Side-chain replacements in a minibinder against a Laribacter transmembrane protein

The target is a transmembrane protein from Laribacter, and the sequence used may be one domain of it: MPGFAPAQITAEDLALARAYLDACGIAAESATSLLDGLPARLGRRYPDNWLRHHLRTALLAELRHLGRRYGQPAEPLEPDCVLDIDAAGLRALRVLPPALRDAWFASSGFALAPDAAARALGCLPRTALRRQQQARQLITELLAQRDLPAAAGLDALPSRLVAAPPPARPLPAAPTTLPARSRALYLDWRISLRRTGWSTLLAVCLLGSGTLAWRQWQAPPDVNGALDLRLLAGELAPAAYLDKDSAP

The site is mostly helical and rich in arginine, with a short loop and a hydrophobic stretch alongside. The starting design is a minibinder of 69 residues: GPSREDIEDALYDAKDFVQDTIDEFEFQVEDLKNRASGDLQDKIDEIADPFRDIFNEILAILNAAIDAV

This is the structural model for those sequences.
């Protein structure tokens, strides 16, 4: 289709990006500067055709970079600090563990499907789903601790984050570079890489454990095997019978 | 050759990869501990601690490389 409209970051997406940086503890002046640079950052780090199909994934992945680099931990509030439901919701996002906050933004803010959320978050889709659930639970608990209507507060958060959005911004056309192709490929394959890495680790652990167990079953019997079996059955401390082939 | 910006991007991408790995590792450790008794929870942490030490060493190297840029 010739004549595609230029890719752009929508006003809603920019409002969500602003809310994400605020939740990371980035001061408003610094957040404005980072948002102003965000279209150029996306154009530099991702191929244009990839961005057309995966803009929200790329946006959240880059926001996570910025939040890690420039964000600050939440300072504790005093336990009796009074917050209305709007301020309490924003505070709940601010004090969440970063991995849970990111999962909440992936699902409830940017409305990413589980695989796209996992690409943006650098985790398995099952992990992203569990983190989303834990984030919702923790926000609910934080609101309930303040005697606020927790379900209503949680449900209203996404629409509050996009209220009064900044204007949409066009993405600059930029030549596709090798680093940009590499980053897009990495995000496309990072779920498979995580699955393979965990499966390999599990297989190594199971093969190692099975080999050690098999070697212990193959241990030669000795002339006093009945006595040794009683010793192994726990009449002495088990540490005295460490398998020397498996001991460090 | 590569620009300073390209080098910074690569270092921060590596740091993010390590941090994502740590976050998922700690999530799995916590999930396992939630299903375990108190004595087993301590054993799980004893097994996890060497990995935490390795992750922190890698982060320290990456932070030093970032500071050198």
């Amino acid at each position: 289709m010739p004549g595609f409209a230029p890719a752009q970051i929508t006003a809603e997406d920019l409002a969500l990006a602003r809310a994400y940086l605020d939740a990371c503890g980035i001061a408003a002046e610094s957040a404005t500067s980072l948002l102003d640079g965000l279209p150029a950052r996306l154009g530099r780090r991702y191929p244009d055709n990839w961005l057309r199909h995966h803009l929200r994934t790329a946006l959240l992945a880059e926001l996570r970079h910025l939040g890690r680099r420039y964000g600050q931990p939440a300072e504790p509030l005093e336990p009796d600090c009074v917050l209305d439901i709007d301020a309490a919701g924003l505070r709940a996002l601010r004090v969440l563990p970063p991995a849970l906050r990111d999962a909440w933004f992936a699902s409830s803010g940017f409305a990413l499907a589980p695989d796209a959320a996992a690409r943006a978050l650098g985790c398995l889709p099952r992990t992203a789903l569990r983190r989303q659930q834990q984030a919702r639970q923790l926000i609910t608990e934080l609101l309930a601790q303040r005697d606020l209507p927790a379900a209503a507060g949680l449900d209203a958060l996404p629409s509050r984050l996009v209220a009064a959005p900044p204007p949409a911004r066009p993405l600059p056309a930029a030549p596709t570079t090798l680093p940009a192709r590499s980053r897009a490929l990495y995000l496309d394959w990072r779920i498979s890489l995580r699955r393979t890495g965990w499966s390999t680790l599990l297989a190594v652990c199971l093969l190692g454990s099975g080999t050690l167990a098999w070697r212990q079953w193959q241990a030669p019997p000795d002339v006093n095997g009945a006595l040794d079996l009683r010793l192994l059955a726990g009449e002495l401390a088990p540490a005295a019978y460490l398998d020397k082939d498996s001991a460090p | 050759g590569p620009s300073r910006e390209d080098i910074e991007d690569a270092l921060y991408d590596a740091k993010d990869f390590v941090q994502d790995t740590i976050d998922e590792f700690e999530f799995q450790v916590e999930d396992l501990k939630n299903r375990a008794s108190g004595d087993l929870q301590d054993k799980i942490d004893e097994i996890a601690d060497p990995f935490r030490d390795i992750f922190n060493e890698i982060l320290a190297i990456l932070n030093a490389a970032i500071d050198a840029v």

Its first helix lays acidic side chains along the site, from target Arg44 and Arg45, past Arg68 and the Gly122 to Leu124 loop, to Arg130. Each round alters the running best, initially this design. All structures and binding outcomes here are computational estimates, and none has been measured.

Round 1. The predicted effect of Gln28Glu on binding, judged against the running best, is an improvement. Binder Gln28 only grazes target Thr127 and Arg130, whereas the glutamate forms salt bridges with Arg126 and Arg130. Binder Glu24 also gains a salt bridge to target Arg194 and a hydrogen bond to Trp198. Adding negative charge beside arginines, with little change in size, probably explains the gain. Glu28 is carried forward.

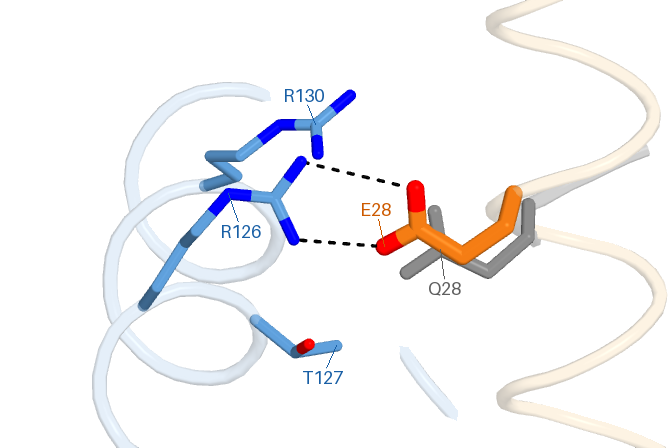
Gln28Glu beside target Arg126, Thr127 and Arg130, with the old side chain gray, the new one orange and target residues blue. Only one of the repeated predictions is pictured each time, with dashes for its possible hydrogen bonds; the description keeps to bonds found in a majority of the models.

Round 2. Swapping in Phe27Gln is expected to leave the design a weaker binder of the target. The phenyl ring rests against target Thr127, Arg130, Arg131 and Gln134, while glutamine reaches only Arg130. Nearby, binder Glu24 loses hydrogen bonds and Glu28 its bridge to target Arg130. The ring may both cover the arginines' hydrocarbon stems and steady its neighbours, and Phe27 stays.

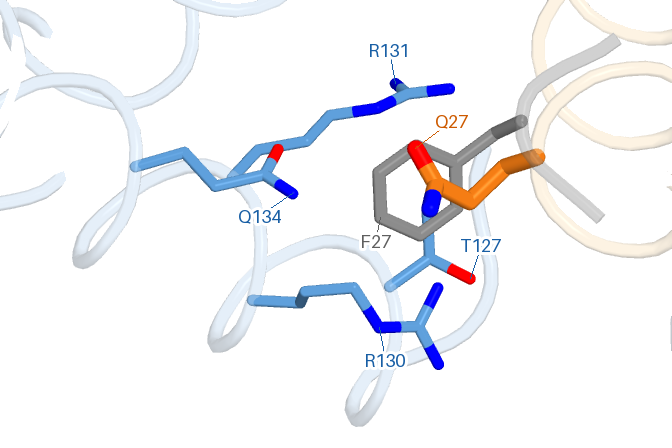
Phe27Gln with target Thr127, Arg130, Arg131 and Gln134.

Round 3. Should the binder carry Glu24Asp and Glu28Val, its predicted affinity for the target falls. The shorter Asp24 pairs with target Arg131 and Arg194 but gives up the hydrogen bonds to Thr127, Trp198 and the Leu124 backbone. Binder Val28 trades its predecessor's salt bridges for packing against target Trp198. Either loss could be responsible, and neither replacement is kept.

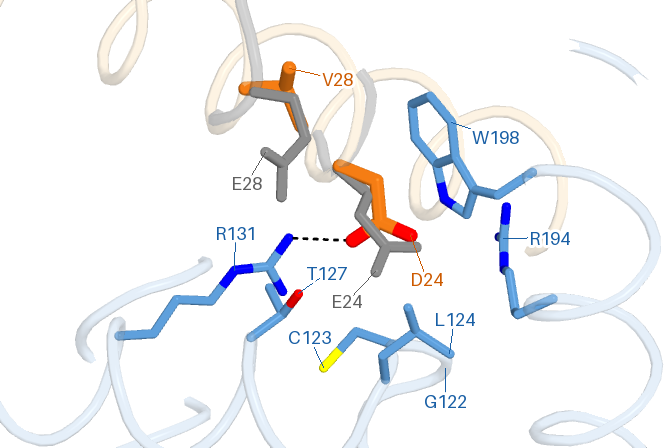
Glu24Asp and Glu28Val with target Leu124, Thr127, Arg131, Arg194 and Trp198.

Round 4. The Asp20Ser variant is predicted to be a far weaker binder than the running best. Binder Asp20 forms salt bridges with target Arg64, Arg68 and Arg190. Serine instead hydrogen-bonds to the target's Gly122 backbone and touches Cys123, and the binder shifts. A small neutral group presumably cannot offset the clustered positive charge, so Asp20 remains.

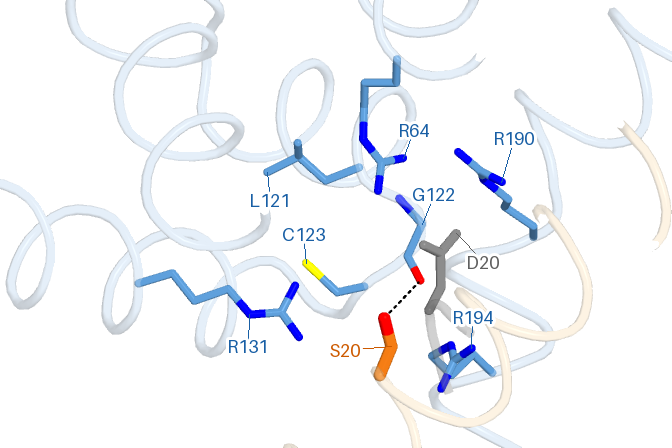
Asp20Ser with target Arg64, Gly122, Cys123 and Arg190.

Round 5. The computed effect of Asp13Gly on binding is a large reduction. Binder Asp13 bridges target Arg45 and Arg183, whereas glycine makes no lasting contact, and binder Glu5 also lets go of target Arg44. Lost charge pairing is the likely cause, perhaps compounded by glycine's tendency to loosen a helix. The replacement is dropped.

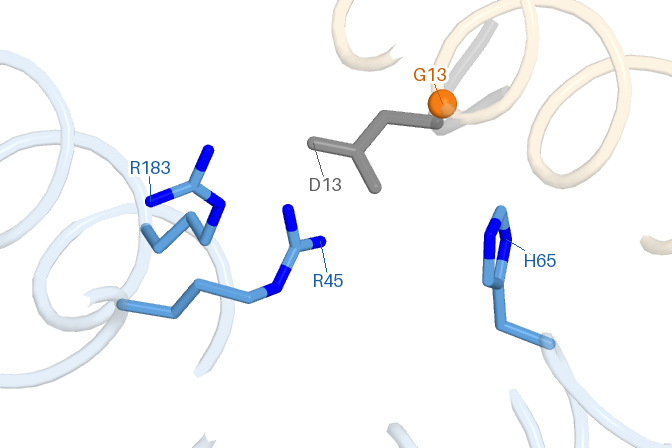
Asp13Gly with target Arg45, His65 and Arg183.

Round 6. Swapping in Glu24His is predicted to leave the design a much weaker binder. The glutamate hydrogen-bonds to target Thr127, Trp198 and the Leu124 backbone and pairs with Arg194, while histidine merely leans on Arg194. The binder moves, and its Asp16 and Asp23 lose backbone hydrogen bonds. The rigid ring seems a poor fit for this polar niche and is not kept.

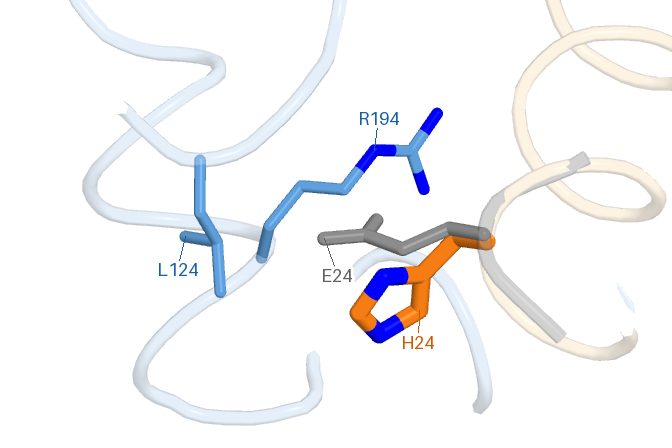
Glu24His with target Leu124 and Arg194, the old binder laid onto the new pose.

Round 7. Should the binder carry Thr21Asp, its affinity is expected to fall. Threonine hydrogen-bonds to target Arg194 and touches Trp198. Aspartate makes a salt bridge with Arg194, but binder Glu24 loses its own bridge to that arginine and its hydrogen bond to target Trp198. The short acid may displace existing interactions more than it adds new ones. The running best is unchanged.

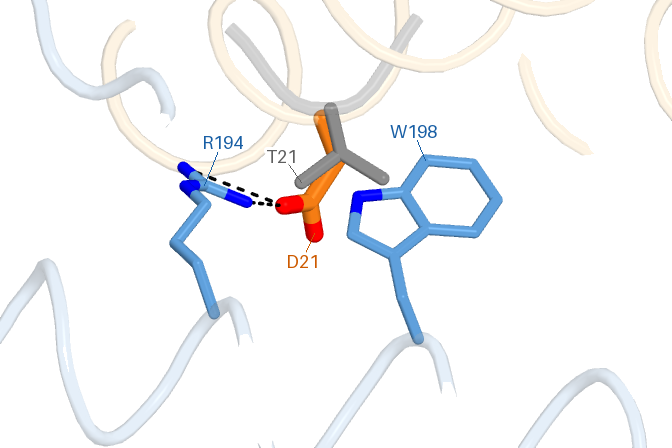
Thr21Asp with target Arg194 and Trp198.

Round 8. The variant with Asp9Glu and Phe17Trp is modelled as a weaker binder than the running best. Binder Glu9 adds target Arg41 to the existing bridges with Arg44 and Arg45, and binder Trp17 packs against and hydrogen-bonds to target Tyr186, which phenylalanine only brushes. However, binder Glu5 loses target Arg44, and binder Asp13 loses target Arg183. These losses may outweigh the local gains, though neither replacement can be singled out. Both are dropped.

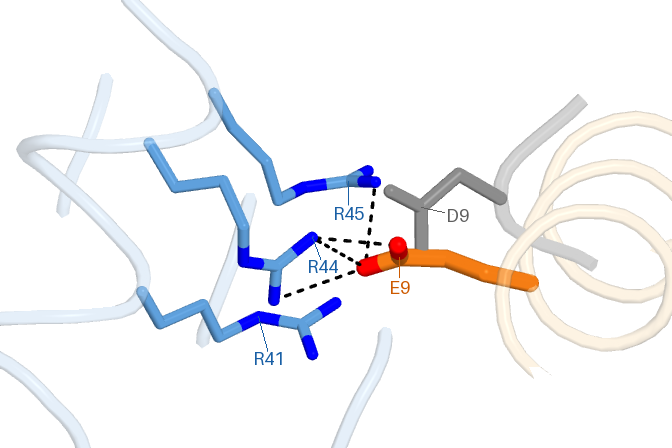
Asp9Glu with target Arg41, Arg44 and Arg45.

Round 9. The predicted effect of Glu28Phe on binding, judged against the running best, is a reduction. The ring settles against target Trp198 at the cost of the salt bridges to Arg126 and Arg130, the same exchange that valine makes in round 3. Hydrophobic contact here apparently does not repay the lost charge, and Glu28 stays.

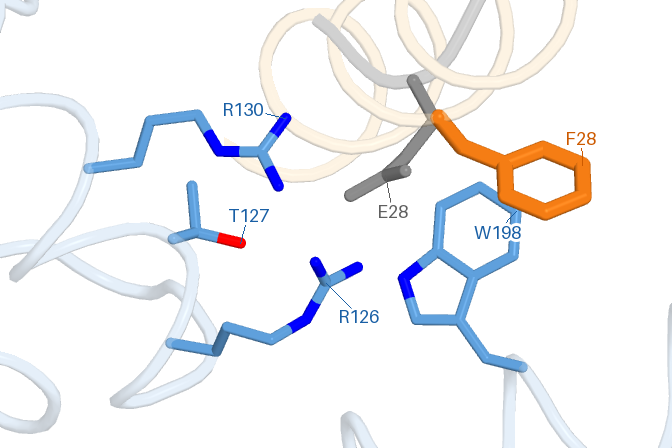
Glu28Phe with target Arg126, Thr127, Arg130 and Trp198.

Round 10. Swapping in Tyr12Trp and Glu24Gln is expected to leave the design a stronger binder. Trp12 gives up tyrosine's hydrogen bond to target Arg69 but lies against both Arg69 and His65. Binder Gln24 keeps the hydrogen bonds to target Thr127 and the Leu124 backbone while releasing Arg194 and Trp198. The pose changes, bringing binder Phe17 against target Tyr186 and binder Asp31 to target Arg126. Position 24 appears able to do without charge, but the credit cannot be divided between the replacements. Both are carried forward.

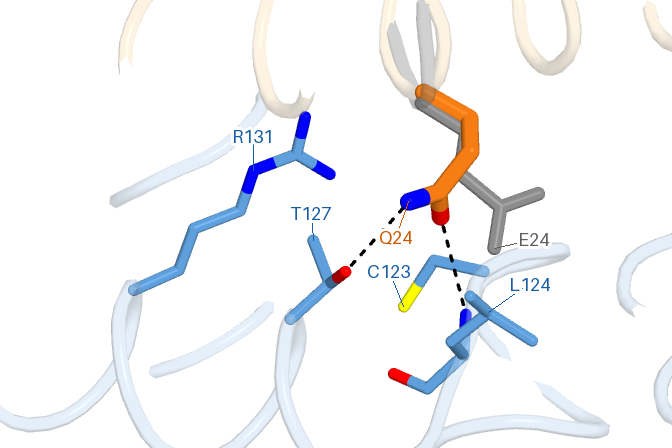
Glu24Gln with target Cys123, Leu124, Thr127 and Arg131, the old binder laid onto the new pose.

Round 11. Should the binder carry Leu40Phe, its computed affinity holds about steady. Leu40, on the binder's second helix, has no persistent target contact at this stage, and phenylalanine only skims target Glu235. The binder repositions, and its Glu8 loses a salt bridge to target Arg69. The position seems too peripheral for extra bulk to help, and Leu40 is retained.

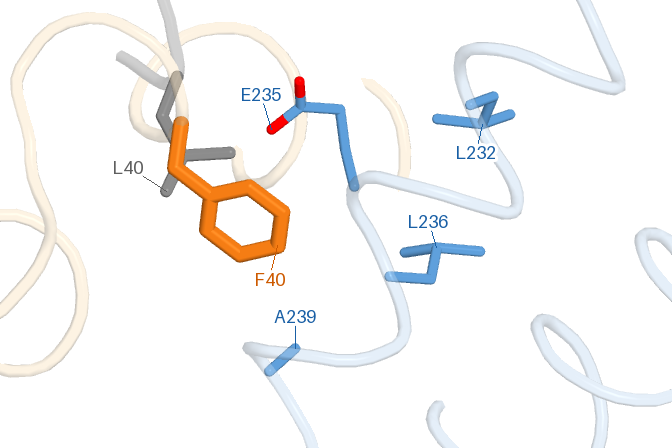
Leu40Phe with target Leu232, Glu235, Leu236 and Ala239.

Round 12. The Thr21Glu variant is predicted to be a stronger binder than the running best. Threonine's hydrogen bond to target Arg194 becomes a salt bridge, joined by a hydrogen bond to Trp198. As the pose adjusts, binder Phe25 meets target Leu202, although binder Glu28 and Asp31 lose target Arg126. Glutamate's extra reach plausibly lets it engage Trp198 where aspartate does not, though round 7 also differs in having an acid at position 24. Glu21 is carried forward.

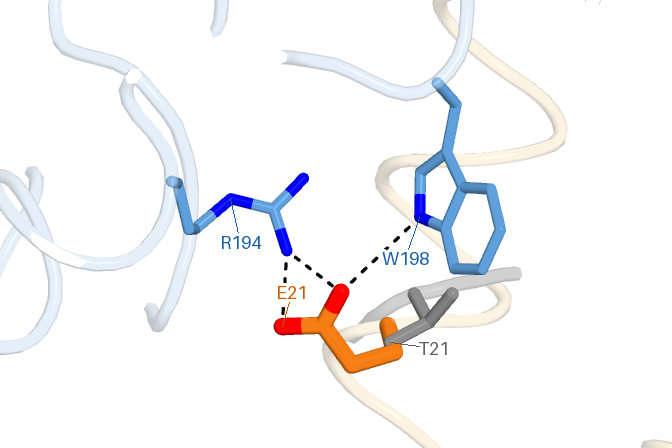
Thr21Glu with target Arg194 and Trp198.

Round 13. The modelled effect of Glu21Asp with Phe25Leu on binding is a large reduction. Asp21 keeps the bridge to target Arg194 but loses the hydrogen bond to Trp198. Binder Leu25 still touches target Trp198 but no longer Leu202, and binder Gln24 loses packing on target Cys123 and Thr127. Both smaller side chains probably fall short of their partners, though their shares cannot be separated. Neither is kept.

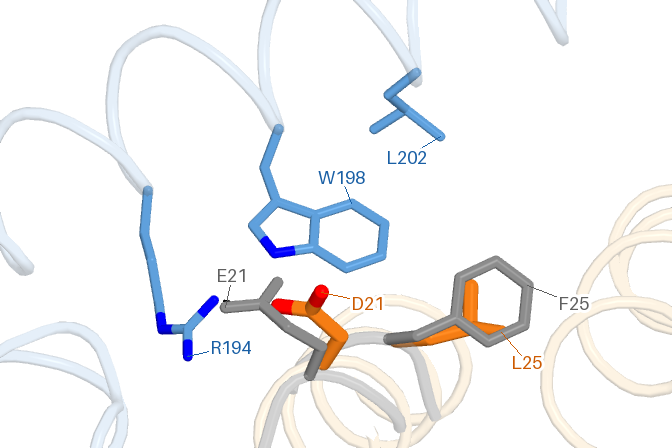
Glu21Asp and Phe25Leu with target Arg194, Trp198 and Leu202.

Round 14. Swapping in Glu8Leu is predicted to leave the design a weaker binder. The glutamate forms a salt bridge with target Arg69, which leucine scarcely reaches. Binder Glu5 and Asp9 turn to Arg69 instead, giving up target Arg44 and Arg45 respectively. The remaining acids seem too thinly spread to cover this end of the site, so Glu8 stays.

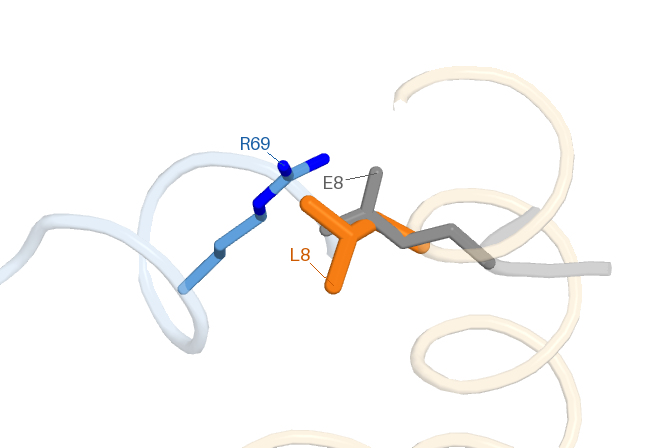
Glu8Leu with target Arg69.

Round 15. Should the binder carry Gln24Leu and Ile47Ser, its expected affinity falls. Leu24 cannot make glutamine's hydrogen bonds to target Thr127 and the Leu124 backbone, and it touches only Arg194. On the binder's second helix, Ser47 loses isoleucine's packing against target Cys205 and Leu206, and the pose moves. Either the polar or the hydrophobic loss could account for the result, and both replacements are dropped.

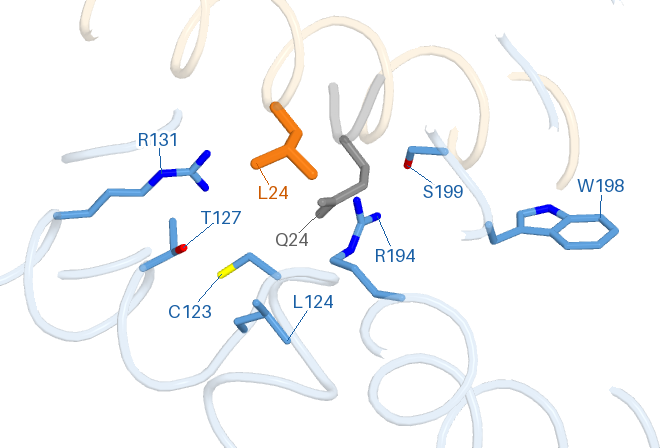
Gln24Leu with target Cys123, Leu124, Thr127, Arg194 and Trp198.

Round 16. The variant with Asp13Leu and Lys43Gln is computed to be a far weaker binder than the running best. Leu13 forfeits the salt bridges to target Arg45 and Arg183, and binder Gln43 loses lysine's contact with target Leu206. Binder Glu5 again releases target Arg44. The resemblance to round 5 suggests that losing Asp13 matters, although a contribution from Lys43Gln cannot be excluded. Neither is kept.

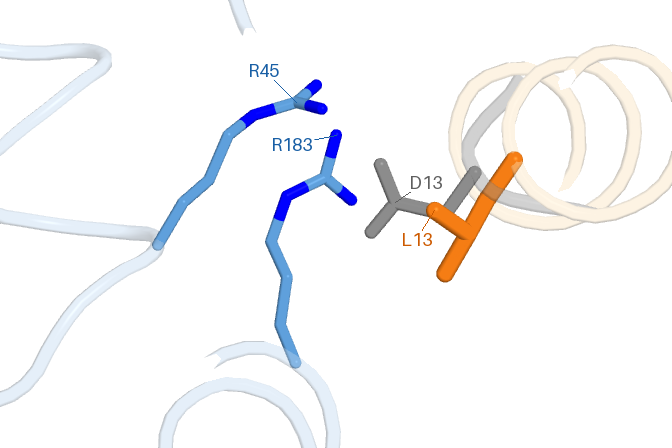
Asp13Leu with target Arg45 and Arg183.

Round 17. The predicted effect of Asp20Leu on binding is a large reduction. Leucine still touches target Gly122 but cannot pair with Arg64, Arg68 or Arg190. The binder shifts, and its Asp16 loses a salt bridge to target Arg68. Since polar serine and hydrophobic leucine fare alike here, the missing negative charge is the likeliest explanation. Asp20 is retained.

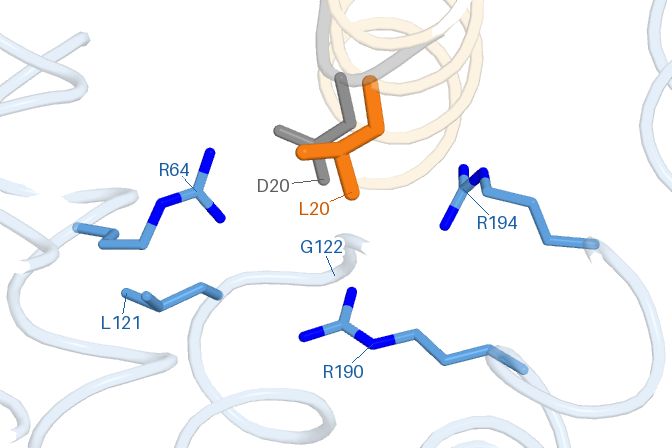
Asp20Leu with target Arg64, Gly122 and Arg190, the old binder laid onto the new pose.

The best design overall comes from round 12, carries Tyr12Trp, Thr21Glu, Glu24Gln and Gln28Glu, and is predicted to bind far better than the starting design: GPSREDIEDALWDAKDFVQDEIDQFEFEVEDLKNRASGDLQDKIDEIADPFRDIFNEILAILNAAIDAV

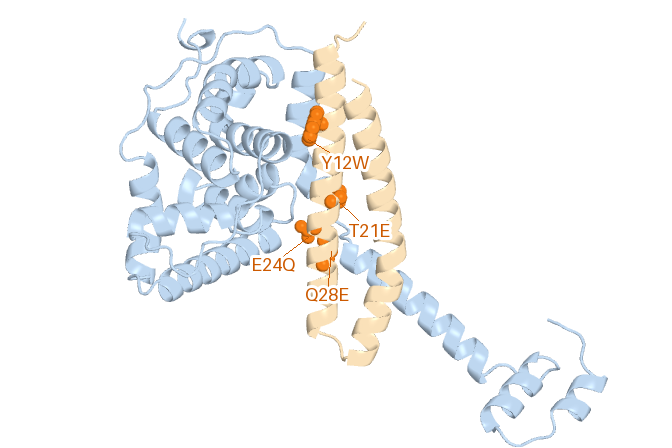
The final complex, with the target pale blue, the binder pale orange and the side chains that differ from the start as orange spheres.

The predictions favor an acidic first helix matched to the target's arginines. Binder Asp13, facing target Arg45 and Arg183, and binder Asp20, facing target Arg64, Arg68 and Arg190, appear to anchor the confidently modelled final interface. Glutamate is favored at binder position 8 for target Arg69, and at position 21 for target Arg194 and Trp198. It is also favored at position 28, although in the final pose it has exchanged its salt bridges for hydrogen bonds to target Ser199 and the Trp198 backbone.

Among the acids, the predictions favor a long hydrogen-bonding side chain such as glutamine at binder position 24 and phenylalanine at 27. Binder Trp12, and binder Phe25 and Ile47 against the target's hydrophobic stretch from Trp198 to Leu206, are supported only by paired replacements. The changes to avoid are neutral residues at 13 or 20, a short acid at 21, histidine at 24, and hydrophobic residues at 8 or 28, along with any new contact that comes at its neighbours' greater expense.